Student: The target is an MD-2-related lipid-recognition domain-containing protein from Drosophilinae.

Target sequence: MWLQLGLWMLLLEAAHARLLKFTNVKCLELPTNAGFCRYDYCRLKVVRRNQVELSLKVTLLELPITNLTTRLQCFQRSDGYRPFLYNILFDFCKLMGARKYQLSFERFVFDTIRQHSNFNHTCPWTENYMMVDKFALDINKINMPVPPGVYRLDFTFYAYGIARSLTQVYFEKID

Starting minibinder: MTEEEKNAAGFLFVLAAISKDKEAKEIAKEHPEIIENAKRGAKSKGISKPARELLKELIKRFE

Co-folded model of the target and the binder:
């Protein structure tokens, strides 16, 4: 009796494995881009069960960049993707150049990506690219205090006040 | 939600993300306007029920 109950509890826990992984990505040059940038690649790669790597690269055709604003907007899937709480417009150059810790959603997002990217310096941005390479979400390394569900995070980049690109990152959280 | 309310939601998100940090509640005490702004955001029209429930839970955790 007790051994069977213990086995069922272990099987139930195994069936409820916690998970945080990418599920899709879309990279869009916006109509107003006017040749400012282009996506070289934008993809997910499944490297093993429940481990999905994001890699993307944007070539920057107008350098140096001294004016870059980003809107970071979160959506949760229910009946379609609906706005979910976090919608932040910020100065990307100031964020990359900030020396003290900031308690902001945008800081958390970019700190999470940092070691897999060239987001390690501020403006003037003189490299002709922005890149995220082989970045995988890991529920054991990233505490994301949102309910379980399917989410989309939109990154809209504005250079010199003009919308240039939209990166849409989809992910799933299972607790 | 206003910009102040959105920023408050982001602030509370980060505090909850560092929940193993014993100083998170002390940090929240240094920014009483964050709790006030988040409470207004939780009452805003157009916020979804799951978003309102999460924001209320974050407020309760750190107020």
């Amino acid at each position: 009796m007790w051994l069977q109950l213990g086995l069922w509890m272990l099987l139930l826990e195994a069936a409820h494995a916690r998970l945080l992984k990418f599920t899709n990505v879309k990279c869009l040059e916006l109509p107003t881009n006017a040749g400012f940038c282009r996506y070289d690649y934008c993809r997910l790669k499944v490297v093993r069960r429940n481990q999905v790597e994001l890699s993307l690269k944007v070539t920057l055709l107008e350098l140096p960049i001294t004016n870059l604003t980003t809107r970071l907007q979160c959506f949760q899937r229910s009946d379609g993707y609906r706005p979910f709480l976090y919608n932040i417009l910020f100065d990307f150059c100031k964020l990359m150049g900030a020396r003290k810790y900031q308690l902001s959603f945008e800081r958390f997002v970019f700190d999470t990506i940092r070691q897999h990217s060239n987001f390690n310096h501020t403006c003037p941005w003189t490299e002709n690219y922005m890149m995220v390479d082989k970045f995988a979400l890991d529920i054991n390394k990233i505490n994301m205090p949102v309910p379980p569900g399917v989410y989309r995070l939109d990154f809209t980049f504005y250079a010199y006040g003009i919308a240039r690109s939209l990166t849409q990152v989809y992910f799933e959280k299972i607790d | 939600m206003t910009e102040e309310e959105k920023n408050a939601a982001g602030f509370l998100f980060v505090l909850a993300a560092i929940s193993k940090d014993k100083e998170a509640k002390e940090i929240a005490k240094e920014h009483p306007e964050i709790i006030e702004n988040a409470k207004r955001g939780a009452k805003s029209k157009g916020i979804s029920k799951p978003a309102r429930e999460l924001l209320k839970e974050l407020i309760k955790r750190f107020e």

Tutor: All structures and outcomes here are computed predictions, untested by experiment.

Student: Is the binder's A51L variant likely to gain or lose affinity?

Tutor: Likely to lose a great deal. A51, in binder helix 4, rests against target F84 and L85; with leucine, the binder cannot be placed reliably. The larger side chain probably does not fit.

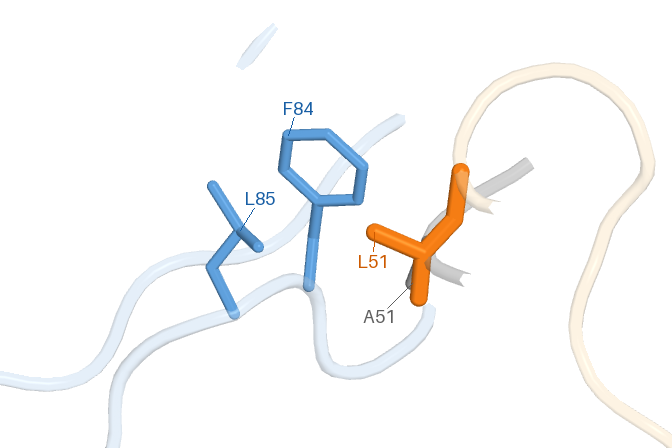
A51L beside target F84 and L85, with the old side chain gray, the new one orange and target residues blue. Throughout, dashed lines are the polar contacts of just the one model drawn; the text counts only contacts that most of the models share.

Student: Is F11I+L54E harmful or helpful?

Tutor: Very harmful, apparently. Binder F11 originally touches target L103, and binder L54 meets target F84 and V146; the variant has no dependable docking position. Burying glutamate among hydrophobic groups could be costly, but neither mutation can be blamed separately.

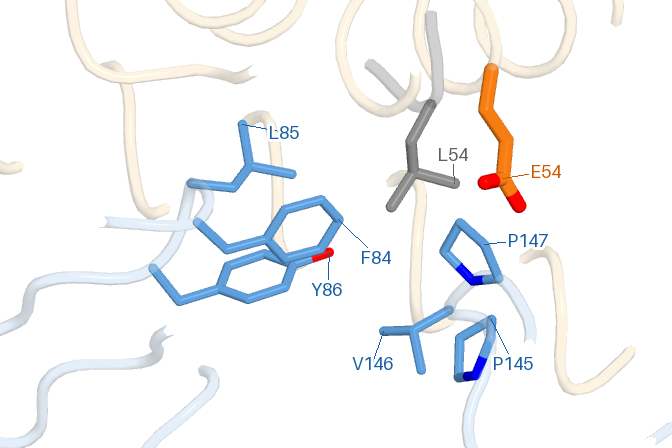
L54E superimposed on the parent's pose, with target F84, L85, Y86, P145, V146 and P147.

Student: Predict the effect of K6Q on complex formation.

Tutor: It is predicted to be strongly favoured, and this becomes the parent sequence. In binder helix 1, K6 only grazes target N87, whereas glutamine hydrogen-bonds to its backbone. A neutral amide may suit that strand better than a charge. Binder L15 also gains contact with target L103, while binder F13 loses target Y86.

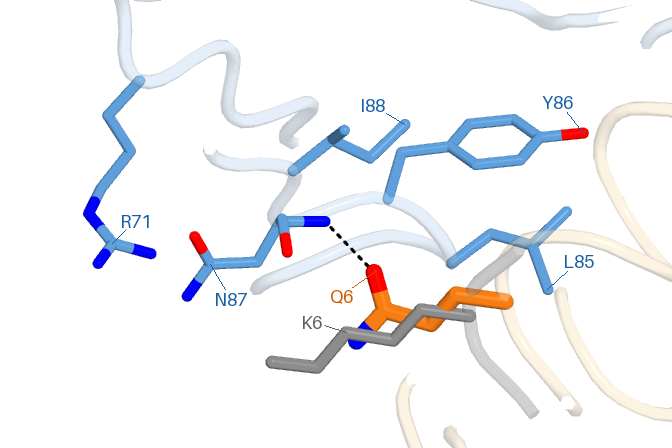
K6Q with target R71, L85, Y86, N87 and I88.

Student: Can I47R be regarded as beneficial for engaging the target?

Tutor: No, it is predicted to be detrimental. Binder loop residue I47 brushes target L85. Arginine lies against that leucine and hydrogen-bonds to its backbone, but binder M1 loses its own contact there. Whether that exchange explains the decline is unclear.

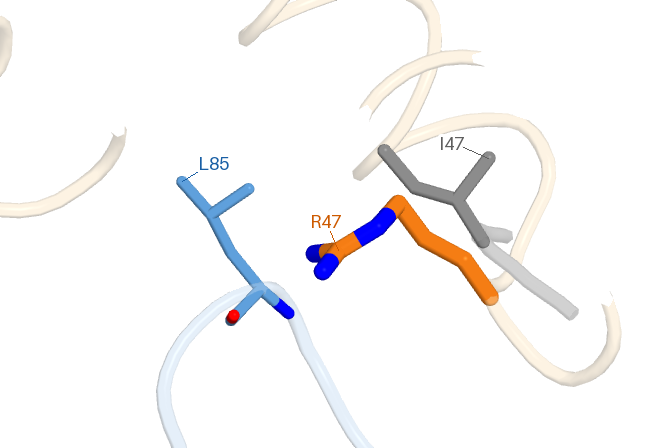
I47R beside target L85.

Student: Does N7R improve binding, or is it a liability?

Tutor: It improves predicted binding and joins K6Q in the parent sequence. N7, in binder helix 1, has no lasting partner. Arginine reaches the target, forming a salt bridge with E106, hydrogen-bonding to Y86 and leaning on I88. Its length and positive charge plausibly both help.

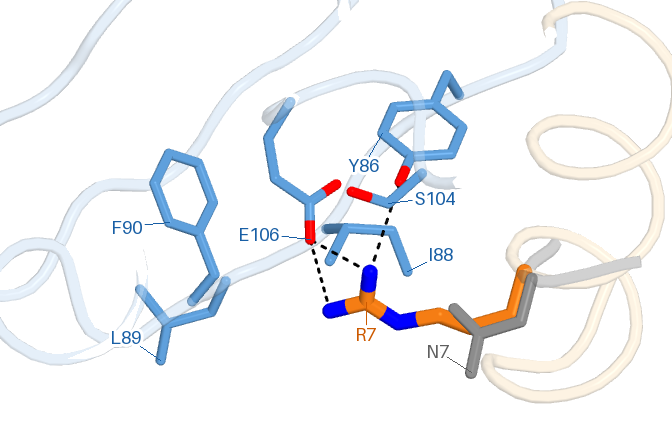
N7R with target Y86, I88, E106 and their neighbours.

Student: Following K22E+H31K, how does the binder compare with the parent sequence?

Tutor: It is expected to bind comparably, so neither mutation is kept. Binder positions 22, in helix 2, and 31, in a loop, make no persistent target contact before or after. The hydrogen bond from binder R7 to target Y86 is among the contacts lost without evident cost.

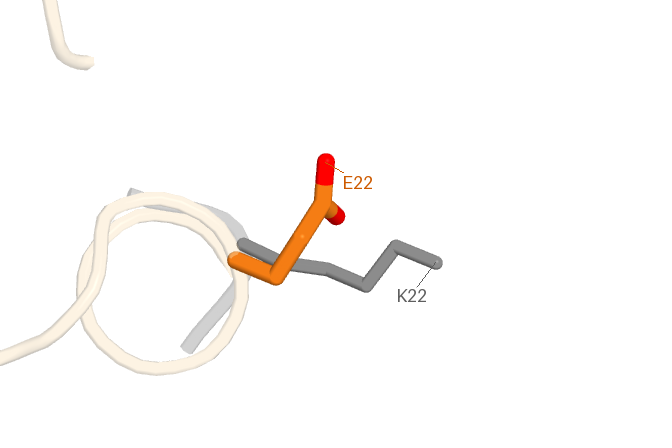
K22E, with no target residue near enough to show.

Student: Is L54Y likely to gain or lose affinity?

Tutor: Likely neither; affinity probably holds, and leucine stays. In binder helix 4, tyrosine retains target F84 and V146, adds L85, P145 and P147, and hydrogen-bonds to the P145 backbone. However, binder Q6 and R7 both lose target I88, which may offset the gains.

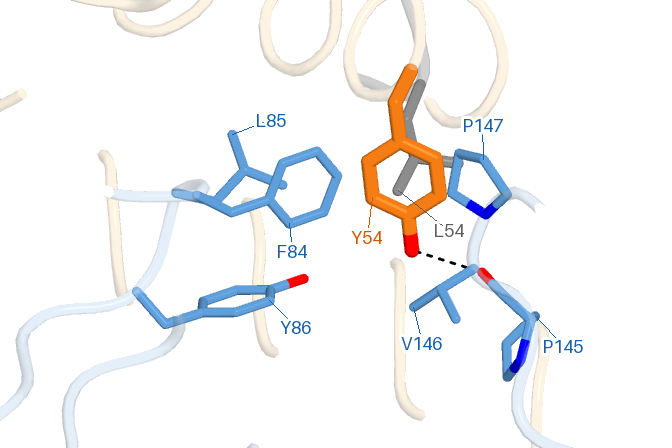
L54Y with target F84, L85, Y86, P145, V146 and P147.

Student: Is R7Y harmful or helpful?

Tutor: Harmful, apparently. Arginine's links to target E106, Y86 and I88 give way to glancing contact with target L103 and S104. Uncharged tyrosine cannot replace the salt bridge, a likely reason for the decline.

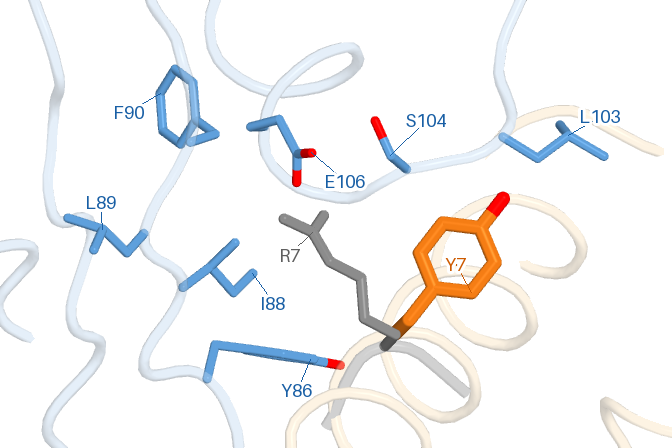
R7Y with target Y86, I88, L103, S104, E106 and their neighbours.

Student: What does A17S do to complex formation?

Tutor: It is predicted to leave it about the same, so alanine remains. A17, in binder helix 1, nestles against target F108 and P145, and its backbone hydrogen-bonds to target N143. Serine keeps F108 and bonds to the N143 backbone, though it loses P145. It seems small enough to fit.

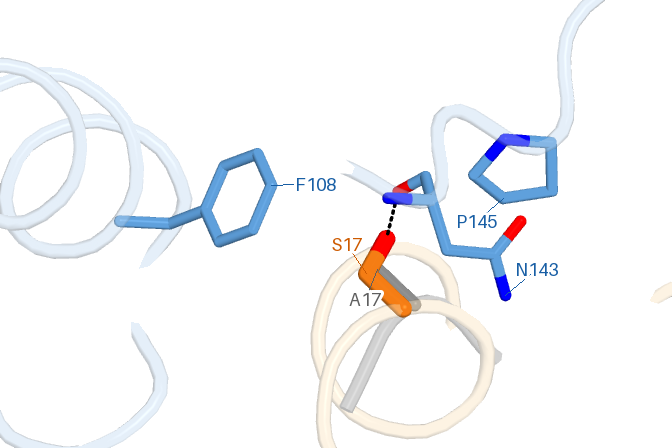
A17S with target F108, N143 and P145.

Student: Is A17L beneficial for engagement?

Tutor: No, it is modelled as detrimental. Leucine keeps target F108 and P145 and also presses against I142, N143 and M144, but binder F13 loses target F108. The added bulk may disturb that aromatic packing.

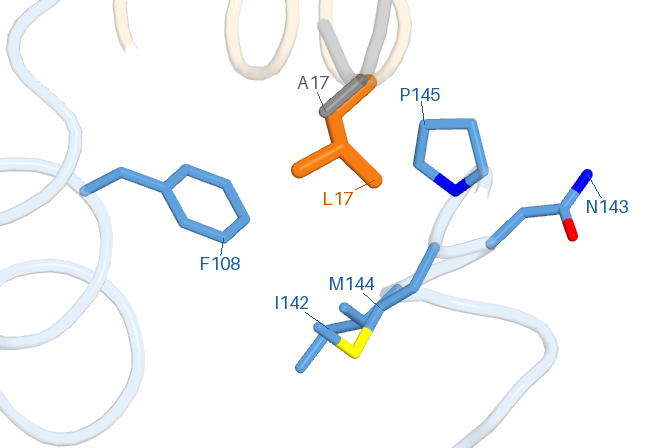
A17L with target F108, I142, N143, M144 and P145.

Student: Does S19Y+E57S improve binding, or is it a liability?

Tutor: It improves computed binding, and both mutations enter the parent sequence. Binder loop position 19, previously without a stable partner, now sets a tyrosine against target L103. Position 57, in binder helix 4, has no lasting target contact either way. Covering the hydrophobic leucine could explain the gain, but no variant separates the mutations.

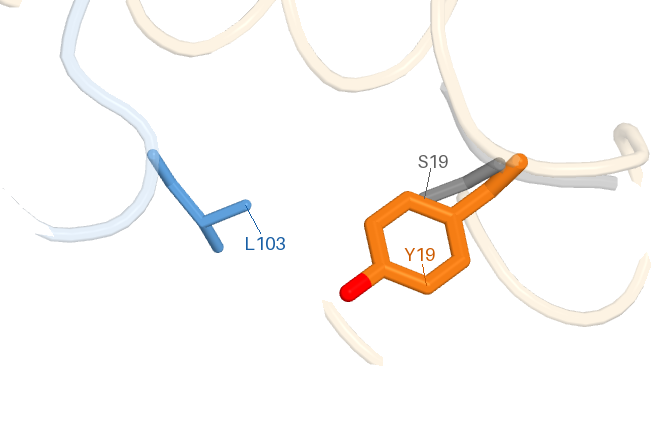
S19Y beside target L103.

Student: Following A17F, how does the binder compare with the parent sequence?

Tutor: It is predicted to bind worse. Phenylalanine adds target M144 to alanine's contacts with F108 and P145. Yet binder F13 again loses target F108, and binder A16 loses its backbone hydrogen bond to target N143. As with leucine, this suggests crowding.

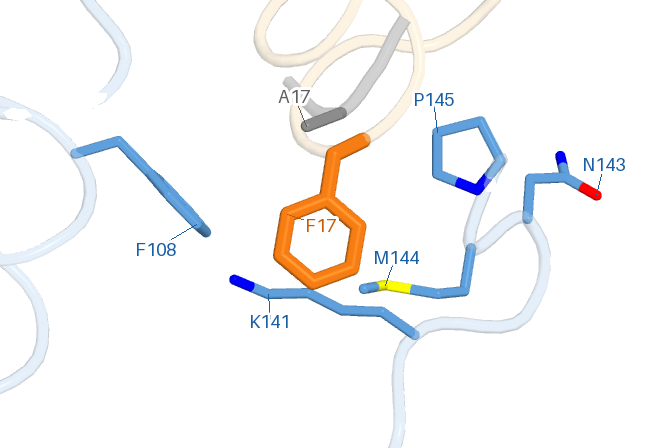
A17F with target F108, K141, N143, M144 and P145.

Student: Is F11Y likely to gain or lose affinity?

Tutor: Likely neither, and phenylalanine stays. Either ring in binder helix 1 rests on target L103, and the added hydroxyl finds no new partner.

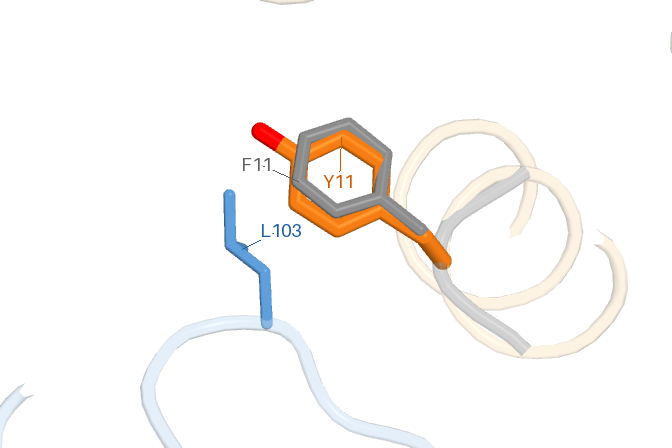
F11Y beside target L103.

Student: Is A17V harmful or helpful?

Tutor: Neither, apparently, so it is not carried forward. Valine keeps target F108 and trades P145 for I142. Binder A16 loses its hydrogen bond to target N143, but binder F13 stays against target F108, which may distinguish valine from the bulkier replacements.

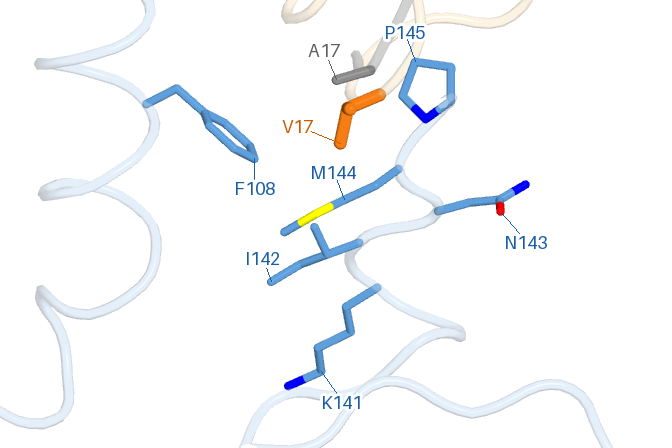
A17V with target F108, I142, N143, P145 and their neighbours.

Student: Predict the effect of A51G on complex formation.

Tutor: It is predicted to be essentially unaffected, and alanine is retained. Without the methyl group, this position only skims target F84 and L85, while binder P50 settles against F84, perhaps compensating. The site seems to tolerate a smaller residue far better than a larger one.

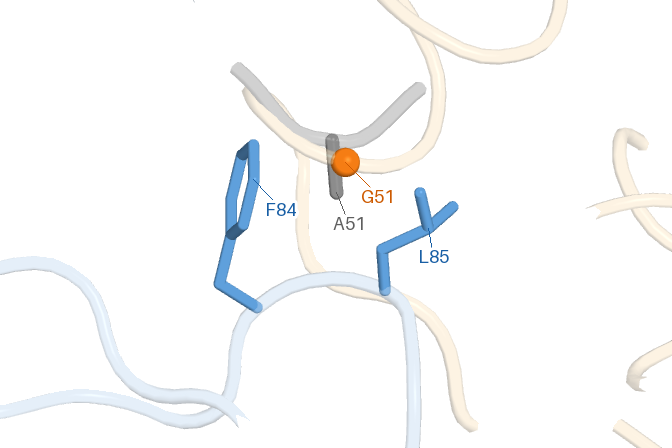
A51G beside target F84 and L85.

Student: Can L15Y be regarded as beneficial for engagement?

Tutor: No, it is expected to be detrimental. L15, in binder helix 1, scarcely reaches target L103. Tyrosine makes fuller contact, but binder F11 and Y19 both lose L103, with Y19 moving to target N143. The rings may be competing for the same surface.

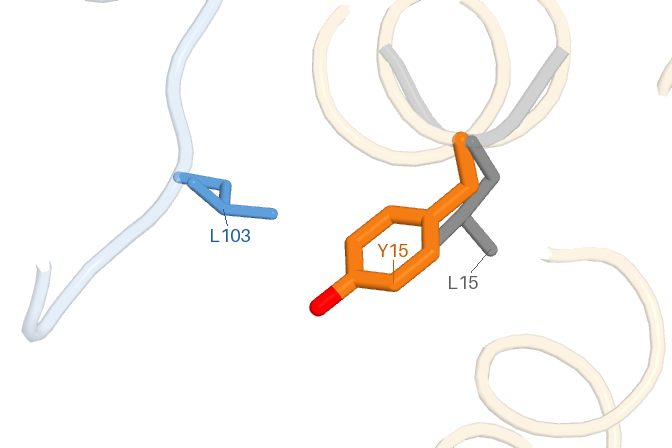
L15Y beside target L103.

Student: Which design ranks best overall?

Tutor: K6Q+N7R+S19Y+E57S, which has a confidently modelled interface and is predicted to bind far better than the start.

Its sequence: MTEEEQRAAGFLFVLAAIYKDKEAKEIAKEHPEIIENAKRGAKSKGISKPARELLKSLIKRFE

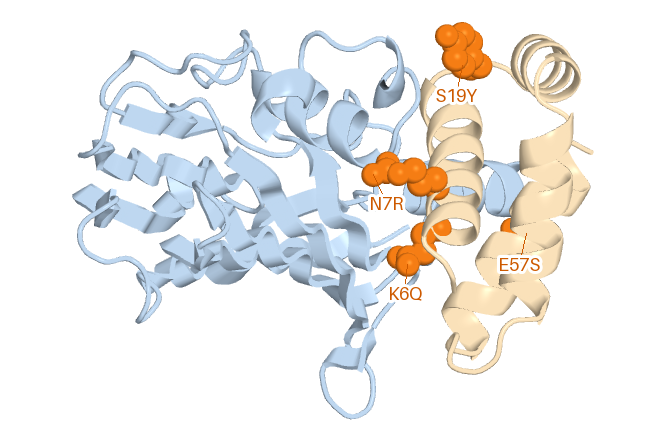
The final complex, with the target pale blue, the binder pale orange and the K6Q+N7R+S19Y+E57S side chains as orange spheres.

Student: What does this target want from a binder?

Tutor: The predictions favour a snug hydrophobic interface with well-placed polar groups. Binder F13 lies against target F105, F108, M144, P145 and V146, and binder V14 and I18 also meet F108, although no variant tests these three positions. Binder A51 and L54 cover target F84 and L85. Target L103 accepts phenylalanine or tyrosine at binder position 11, plus tyrosine at 19, whose benefit is seen only alongside E57S.

For polar contacts, they favour glutamine at binder position 6, facing the target N87 backbone, and arginine at 7, pairing with target E106.

Elsewhere in the binder, they favour staying small: alanine, serine or valine at 17, and alanine or glycine at 51. They disfavour leucine at either site, phenylalanine at 17, tyrosine at 7 or 15, arginine at 47, and F11I+L54E. Extra contacts seem to offer little when they displace those that other binder residues already make.